The surface this nanobody covers is a patch of β-strands, with nearby loops and the N-terminal tail, on an AbrB/MazE/SpoVT family DNA-binding domain-containing protein from a Candidatus Bathyarchaeota archaeon.

Target sequence: MVNTMDGMTMTINVAKSFLGKNVNLHLKDGSVIVNVRVDKIQKDPSKREIFLKCIPYGQDSFISLPLKRVSWAKMLDINLIQVLDRKSN

Starting nanobody: QLQLVESGGGLVQPGGSLRLSCEASGFIEGHIIDGWYRQAPGKQRELVAFIDSHGNTEYADSVKGRFTISRDNAKNTVYLQMNSLRPEDTAIYYCAKVRGFGFTPNGSNMLYWGKGTPVTVSS

Co-folded model of the target and the binder:
Amino acid sequence: MVNTMDGMTMTINVAKSFLGKNVNLHLKDGSVIVNVRVDKIQKDPSKREIFLKCIPYGQDSFISLPLKRVSWAKMLDINLIQVLDRKSN
Amino acid sequence: QLQLVESGGGLVQPGGSLRLSCEASGFIEGHIIDGWYRQAPGKQRELVAFIDSHGNTEYADSVKGRFTISRDNAKNTVYLQMNSLRPEDTAIYYCAKVRGFGFTPNGSNMLYWGKGTPVTVSS
Repeated sequence: MVNTMDGMTMTINVAKSFLGKNVNLHLKDGSVIVNVRVDKIQKDPSKREIFLKCIPYGQDSFISLPLKRVSWAKMLDINLIQVLDRKSN
Repeated sequence: QLQLVESGGGLVQPGGSLRLSCEASGFIEGHIIDGWYRQAPGKQRELVAFIDSHGNTEYADSVKGRFTISRDNAKNTVYLQMNSLRPEDTAIYYCAKVRGFGFTPNGSNMLYWGKGTPVTVSS
């Protein structure tokens, strides 16, 4: 998905603003990761790299994504996601 | 086995409209994300629009305000309404489906593809 922000790397301060939010993540290579919750921002001191830990909708496991791969994020409608994200056990 | 069949392509003048349809011949369990890709001659395939399992949509900047993706679950069909068409929209349009959570720029992670429907915008 081509957008005006695709050449830029997301900063850690911008990433912090998405903590606890459901987003679509636009990556620098043009990939889009759809409907994930940004759960944690984690530094790996051994690799000197920052990771987003995200939970895809409908899953209870994390994906780990290097922040350097992320260009920008689109925030999703939290009310629609909350209605559909209810556990139905 | 699921098959996707696109229709609605054709030749249209600049400023015209077309509605593409993508009908699925079966059911796919899970959270399905639908996308439209296009490929112009000599260019790489590109993602044009997508709609997720909750109805959230996104569009490439080049088509925002002109194209609308929608889904009719009762008909098992995904649509792309294309308005204010330009010569640069000329391409083969493909619908695709993925289970999971993402798109690559060229669609290398798609689970199912349609065969494509050509769209030509020319005077």

Residues are numbered sequentially along each chain, not by an antibody scheme. The binder's CDR3 pairs backbone to backbone with the target strand carrying Val32 and Val34. CDR1 meets target Tyr57, CDR2 reaches target Asn24, His26 and Lys74, and the framework lies against the target's tail. All structures and outcomes here are computed predictions about the interface, not measurements.

Q: Binder Gly102, in CDR3, only grazes target Val32, Ile33 and Val34. What does G102I do?

A: Predicted binding is stronger, and this variant becomes the working design. Ile102 makes only light contact with target Val32 and Ile33, so the contacts explain little. A branched, nonpolar side chain may favor the extended backbone needed for strand pairing.

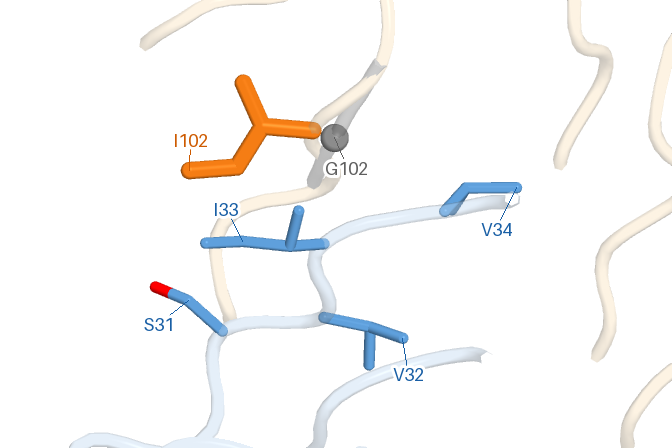
G102I beside target Val32, Ile33 and Val34, with the old residue in gray, the new one in orange and target residues in blue. Dashes in these pictures mark polar contacts in a single prediction; some don't hold up in repeat predictions, and the text doesn't count them.

Q: Binder Phe101 makes a backbone hydrogen bond with target Val34 and rests against target Pro56, Gln59 and Ile63. How does F101L fare?

A: It ranks lower, so Phe101 stays. Leucine keeps the backbone bond and the Pro56 contact but loses Gln59 and Ile63. Its shape probably fills this patch less well.

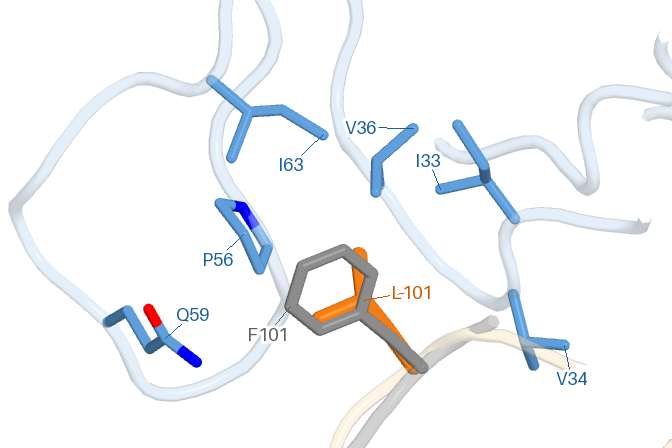
F101L with target Val34, Pro56, Gln59 and Ile63.

Q: In CDR2, Ser53 brushes target Tyr57, and the backbone of binder Tyr59 hydrogen-bonds to target Asn3. What follows from S53K/Y59E?

A: Predicted binding is essentially unchanged, and neither mutation is kept. Lys53 lies against target Tyr57 and binder Ala60 meets target Met1. Glu59 only skims Met1, and the bonds from binder position 59 to Asn3 and binder His54 to Tyr57 disappear. Gains and losses may cancel.

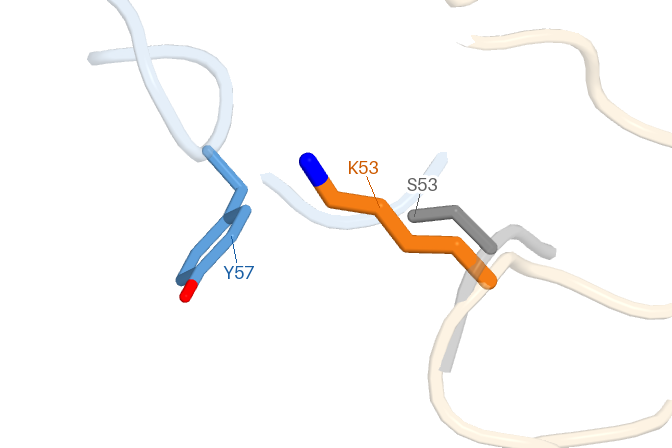
S53K next to target Tyr57.

Q: His31 in CDR1 leans on target Tyr57. How does H31F compare?

A: It ranks about level and is set aside. Phe31 touches target Tyr57 and Gly58, while binder Ala60 picks up target Met1. Either ring seems an adequate partner for the tyrosine.

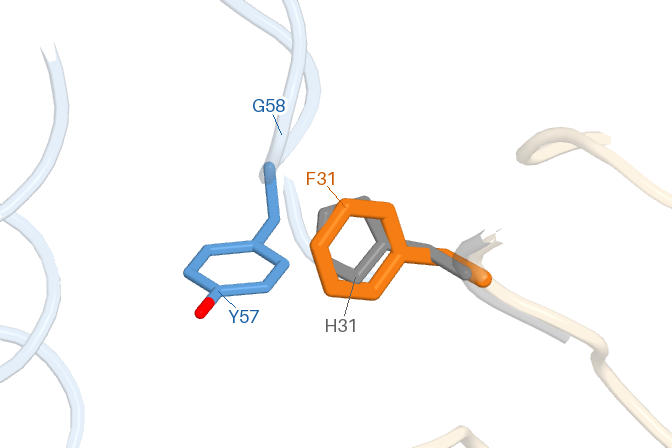
H31F with target Tyr57 and Gly58.

Q: Binder Ile102 lightly touches target Val32 and Ile33. What happens with I102M?

A: The ranking hardly moves, and isoleucine remains. Met102 grazes target Ser31 and Val32. Since methionine is unbranched, nonpolar bulk or simply replacing a flexible glycine may matter more here than branching.

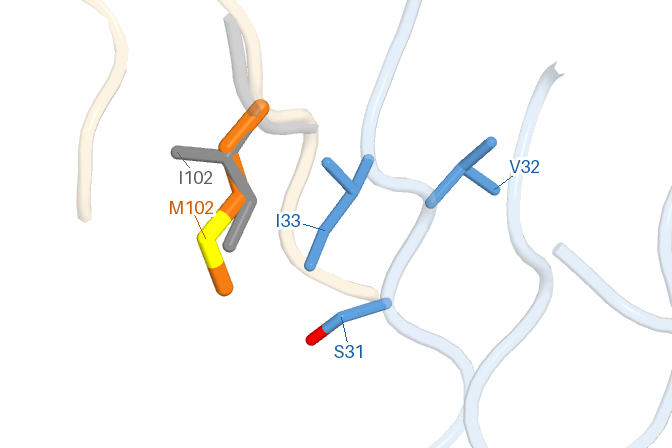
I102M alongside target Ser31, Val32 and Ile33.

Q: Binder Phe103 pairs its backbone with target Val32 and sets its ring against target Val34. What is the effect of F103K?

A: Predicted binding is far weaker, and the mutation is dropped. The binder can no longer be placed reliably, so there are no new contacts to interpret. A charged side chain is probably costly against these valines.

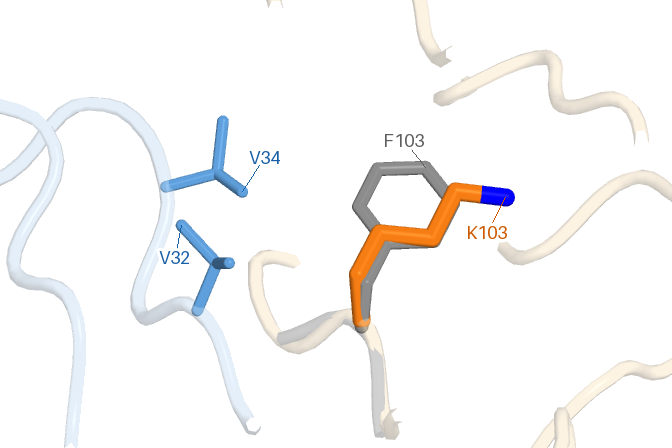
F103K with target Val32 and Val34.

Q: F103N replaces the same ring on target Val34 with a small, neutral amide. How does it rank?

A: Far lower, so Phe103 stays. Again no dependable binding arrangement emerges. Charge alone cannot explain both results, which suggests that the position needs a nonpolar side chain.

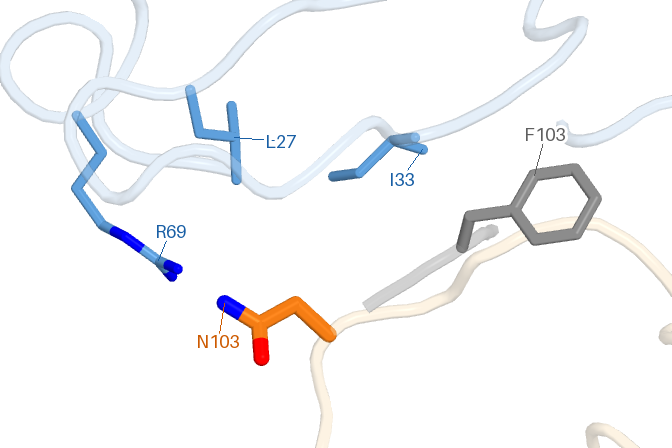
F103N, with the old binder laid onto the new pose and target Leu27, Ile33 and Arg69 drawn.

Q: Glu58 in CDR2 hydrogen-bonds to target Asn24 and His26 and lies against His26 and target Lys74. What does E58D do?

A: Predicted binding is reduced, and glutamate is retained. Asp58 keeps the hydrogen bonds and the Lys74 contact but loses the packing against His26. Binder Asn56 gains a bond to the backbone of target Asp77, while binder Leu47 and Phe50 leave target Met1 and binder Tyr59 releases target Asn3. The shorter acid may reach its partners only by shifting the binder off the tail.

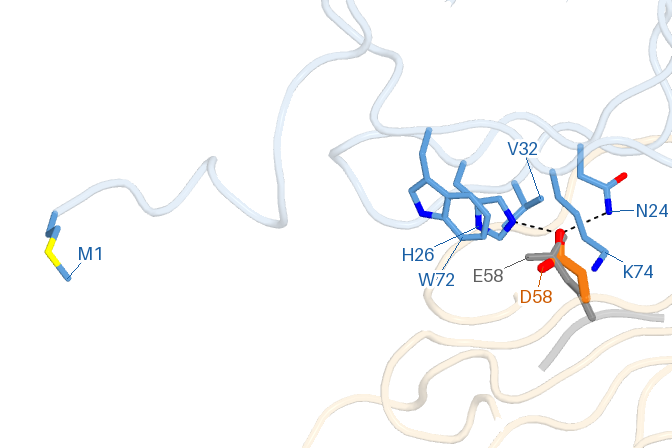
E58D among target Met1, Asn24, His26 and Lys74.

Q: Binder His31 contacts target Tyr57, while His54 in CDR2 hydrogen-bonds to that tyrosine and packs against it and target Ile81. What comes of H31F/H54A?

A: The pair ranks higher, and both mutations enter the working design. Phe31 touches target Tyr57 and Gly58, and Ala54 still meets Tyr57 without the hydrogen bond. Binder Asp52 gains target Val34, and binder Ala60 gains target Met1. Because H31F alone is neutral, the gain appears to need H54A, by itself or together with Phe31. A smaller residue may let CDR2 settle closer.

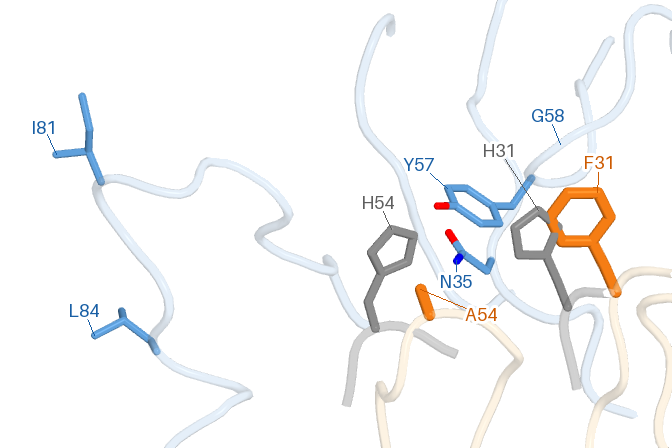
H31F/H54A with target Asn35, Tyr57, Gly58 and Ile81.

Q: Binder Phe103 still sits on target Val34, its backbone bonded to target Val32. How does F103I fare?

A: Predicted binding is improved, and Ile103 is carried forward. It keeps the backbone bond and packs against Val32 instead. Binder Ile102 now presses on target Ile33, and binder Phe31 trades target Gly58 for Asn35, although binder Phe50 and Ala54 lose target Asn24 and Tyr57, respectively. A compact, strand-favoring hydrophobic residue probably lets the paired strands fit more snugly.

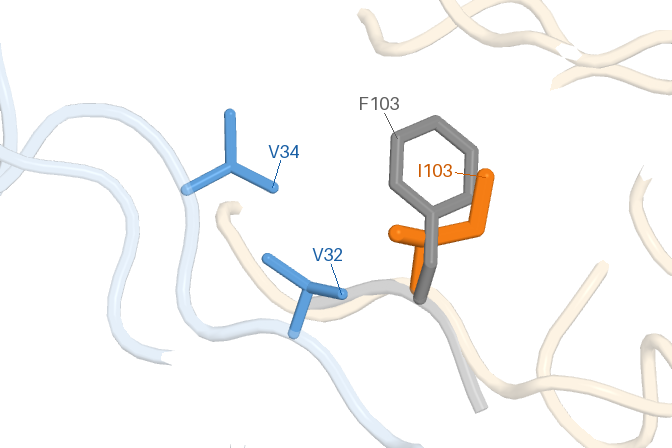
F103I against target Val32 and Val34.

Q: Binder Phe31 now touches target Asn35 and Tyr57. What happens with F31K?

A: There is no clear change in predicted binding, and Phe31 stays. Lys31 holds Tyr57 but not Asn35, and binder Ala54 regains Tyr57. Lysine's methylene chain may stand in for a ring.

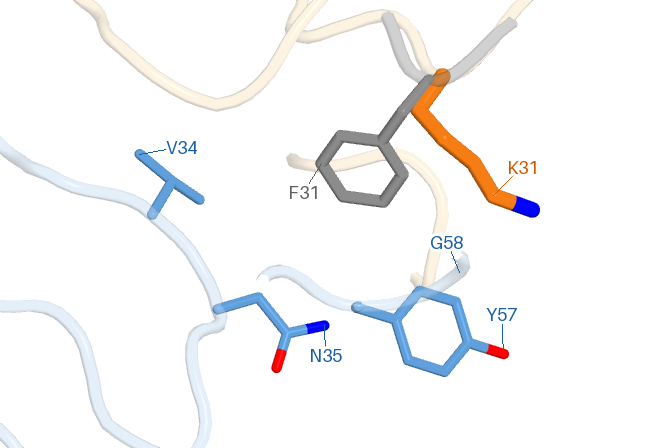
F31K near target Asn35 and Tyr57.

Q: Binder Ile102 and Ile103 rest on target Ile33 and Val32, respectively. What does I102N/I103F do?

A: This variant ranks far lower and is discarded. Asn102 still touches target Ile33, and Phe103 keeps the backbone bond while returning to target Val34. Binder Phe31 loses target Asn35, and binder Ala54 gains target Tyr57. Restoring phenylalanine undoes an earlier gain, and an amide against nonpolar Ile33 plausibly adds a penalty, but this round does not separate the two.

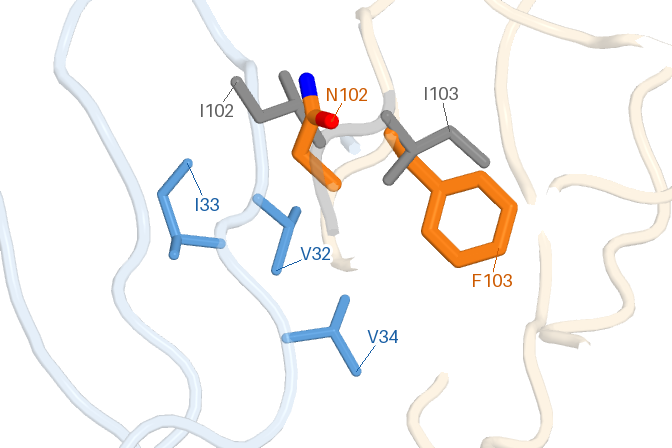
I102N/I103F across from target Val32, Ile33 and Val34.

Q: Binder Ile103 meets target Val32 through both backbone and side chain. How does I103W compare?

A: Predicted binding is much weaker, so isoleucine remains. Trp103 keeps only the backbone bond. Binder Leu47, Phe50 and Glu58 all lose target Met1, though binder Ala54 gains target Tyr57. The indole is probably too bulky and displaces the binder.

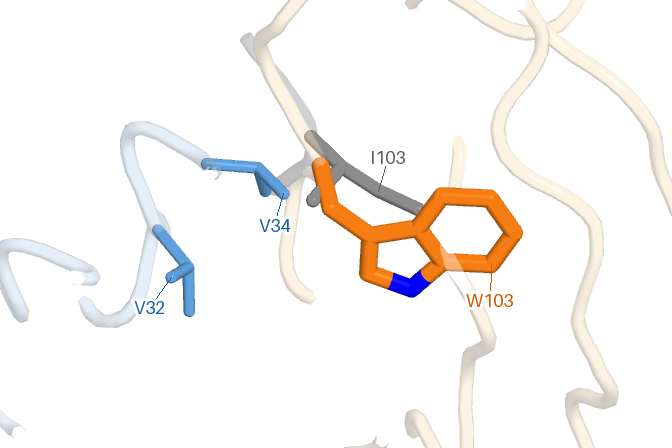
I103W with target Val32 and Val34.

Q: Asn56 in CDR2 lies against target Leu76. What follows from N56I?

A: The variant ranks about the same and is not adopted. Ile56 reaches target Asn35 and Ile81 as well as Leu76. Binder Ala54 gains target Tyr57, while binder Phe31 loses Asn35. The wider contact brings no evident benefit.

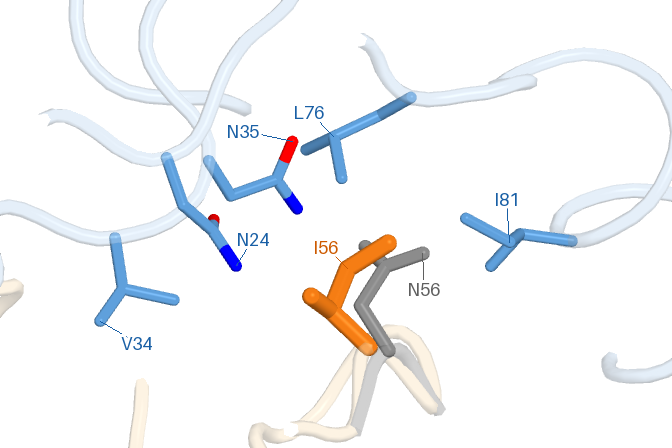
N56I, with the old binder laid onto the new pose, near target Asn35, Leu76 and Ile81.

Q: N56T puts a hydroxyl-bearing side chain at the same spot by target Leu76. What is the result?

A: Predicted binding holds steady, and Asn56 stays. Thr56 keeps Leu76 and adds a hydrogen bond to target Asn35, which may merely replace one with water.

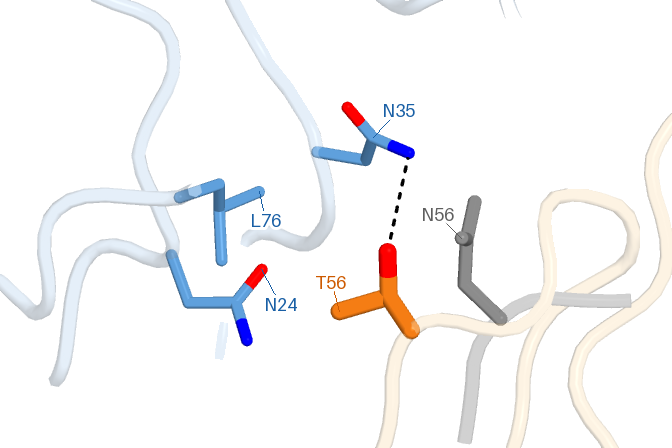
N56T with target Asn24, Asn35 and Leu76.

Q: Binder Phe101 bonds to the backbone of target Val34 and covers target Pro56 and Ile63. How does F101I fare?

A: It ties, roughly, with the working design, which keeps Phe101. Ile101 retains the backbone bond and Pro56 and exchanges Ile63 for target Ile33. Binder Phe31 gains target Val34, while binder Ile102 loses target Ile33 and binder Asp61 loses a bond to target Thr4. Isoleucine's strand preference and new contact may make up for the ring where leucine does not, although the two are tested in different backgrounds.

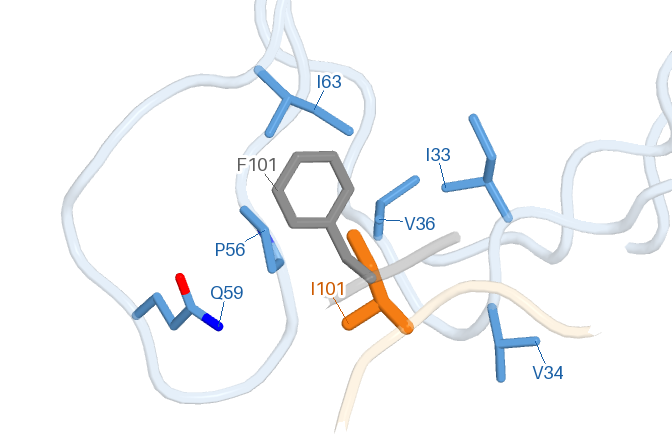
F101I with target Ile33, Val34, Pro56 and Ile63.

Q: Binder Tyr59 hydrogen-bonds through its backbone to target Asn3. What does Y59D do?

A: Predicted binding is about unchanged, and tyrosine is kept. Asp59 loses that bond and only brushes target Val2, and binder Glu58 leaves target Met1. The tyrosine side chain apparently contributes little.

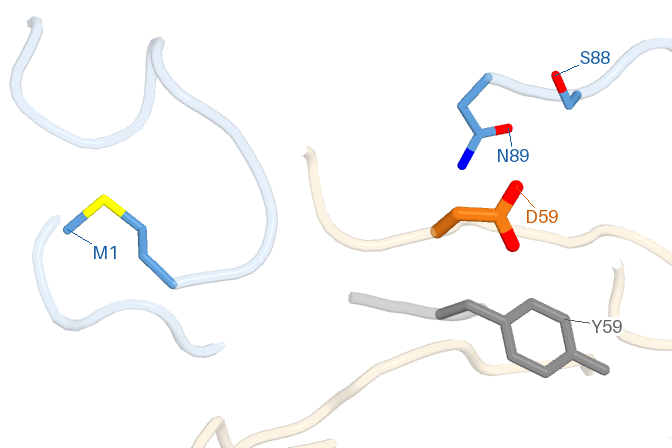
Y59D with target Met1, Ser88 and Asn89.

Q: Binder Ile103 packs against target Val32 and pairs with its backbone. What happens when I103V removes one carbon?

A: The two rank alike, and Ile103 stays. Val103 keeps the backbone bond but not the packing. Binder Glu58 loses target Met1, and binder Asp61 loses bonds to target Asn3 and Thr4. The contacts do not explain the tie, but a compact, branched nonpolar residue may be enough.

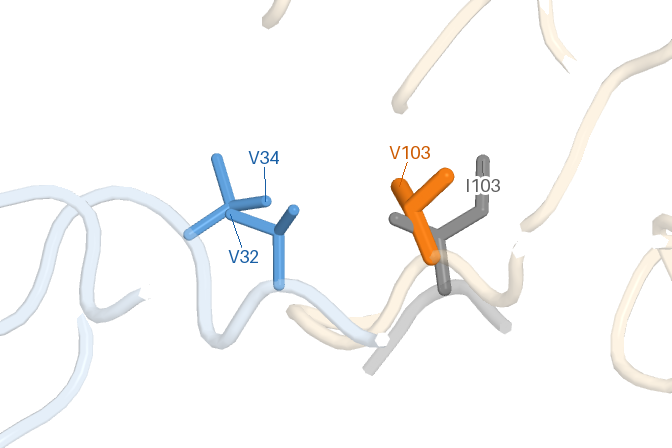
I103V beside target Val32 and Val34.

The best design of the series carries H31F/H54A/G102I/F103I. It ranks far higher than the start, and its interface is predicted with confidence.

Final sequence: QLQLVESGGGLVQPGGSLRLSCEASGFIEGFIIDGWYRQAPGKQRELVAFIDSAGNTEYADSVKGRFTISRDNAKNTVYLQMNSLRPEDTAIYYCAKVRGFIITPNGSNMLYWGKGTPVTVSS

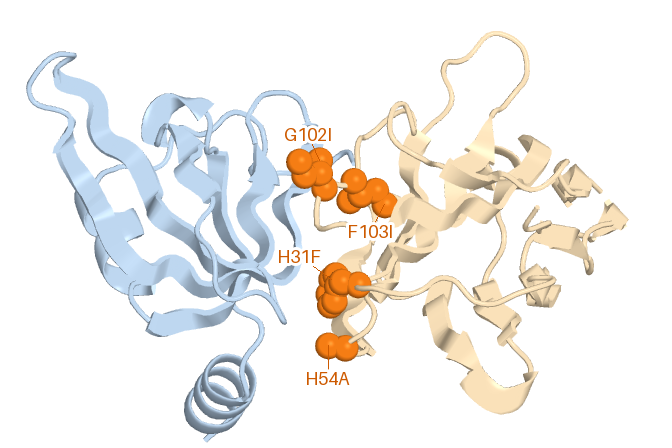
The whole final complex, with the target in pale blue, the binder in pale orange and side chains that differ from the start as orange spheres.

The predictions favor a binder whose CDR3 pairs with the target strand from Val32 to Val34 and lines it with nonpolar side chains. Binder position 103 is especially selective: isoleucine or valine does best, phenylalanine less well, and lysine, asparagine or tryptophan far worse. Position 102 suits isoleucine or methionine better than glycine, and asparagine there is suspect. Position 101, over target Pro56, accepts phenylalanine or isoleucine, while leucine ranks lower.

In CDR2, the predictions favor the full reach of Glu58 toward target Asn24 and His26, and a small residue at binder position 54, at least alongside Phe31. Binder positions 31, 53, 56 and 59 tolerate the substitutions tried, and extra contacts there do not by themselves raise the rank. Binder Leu47, Phe50 and Asp61 hold the target's tail and are never mutated, but losing the Leu47 and Phe50 contacts with target Met1 accompanies weaker predicted binding. The main things to avoid are polarity or excess bulk against the target's valines and a shortened acid at binder position 58.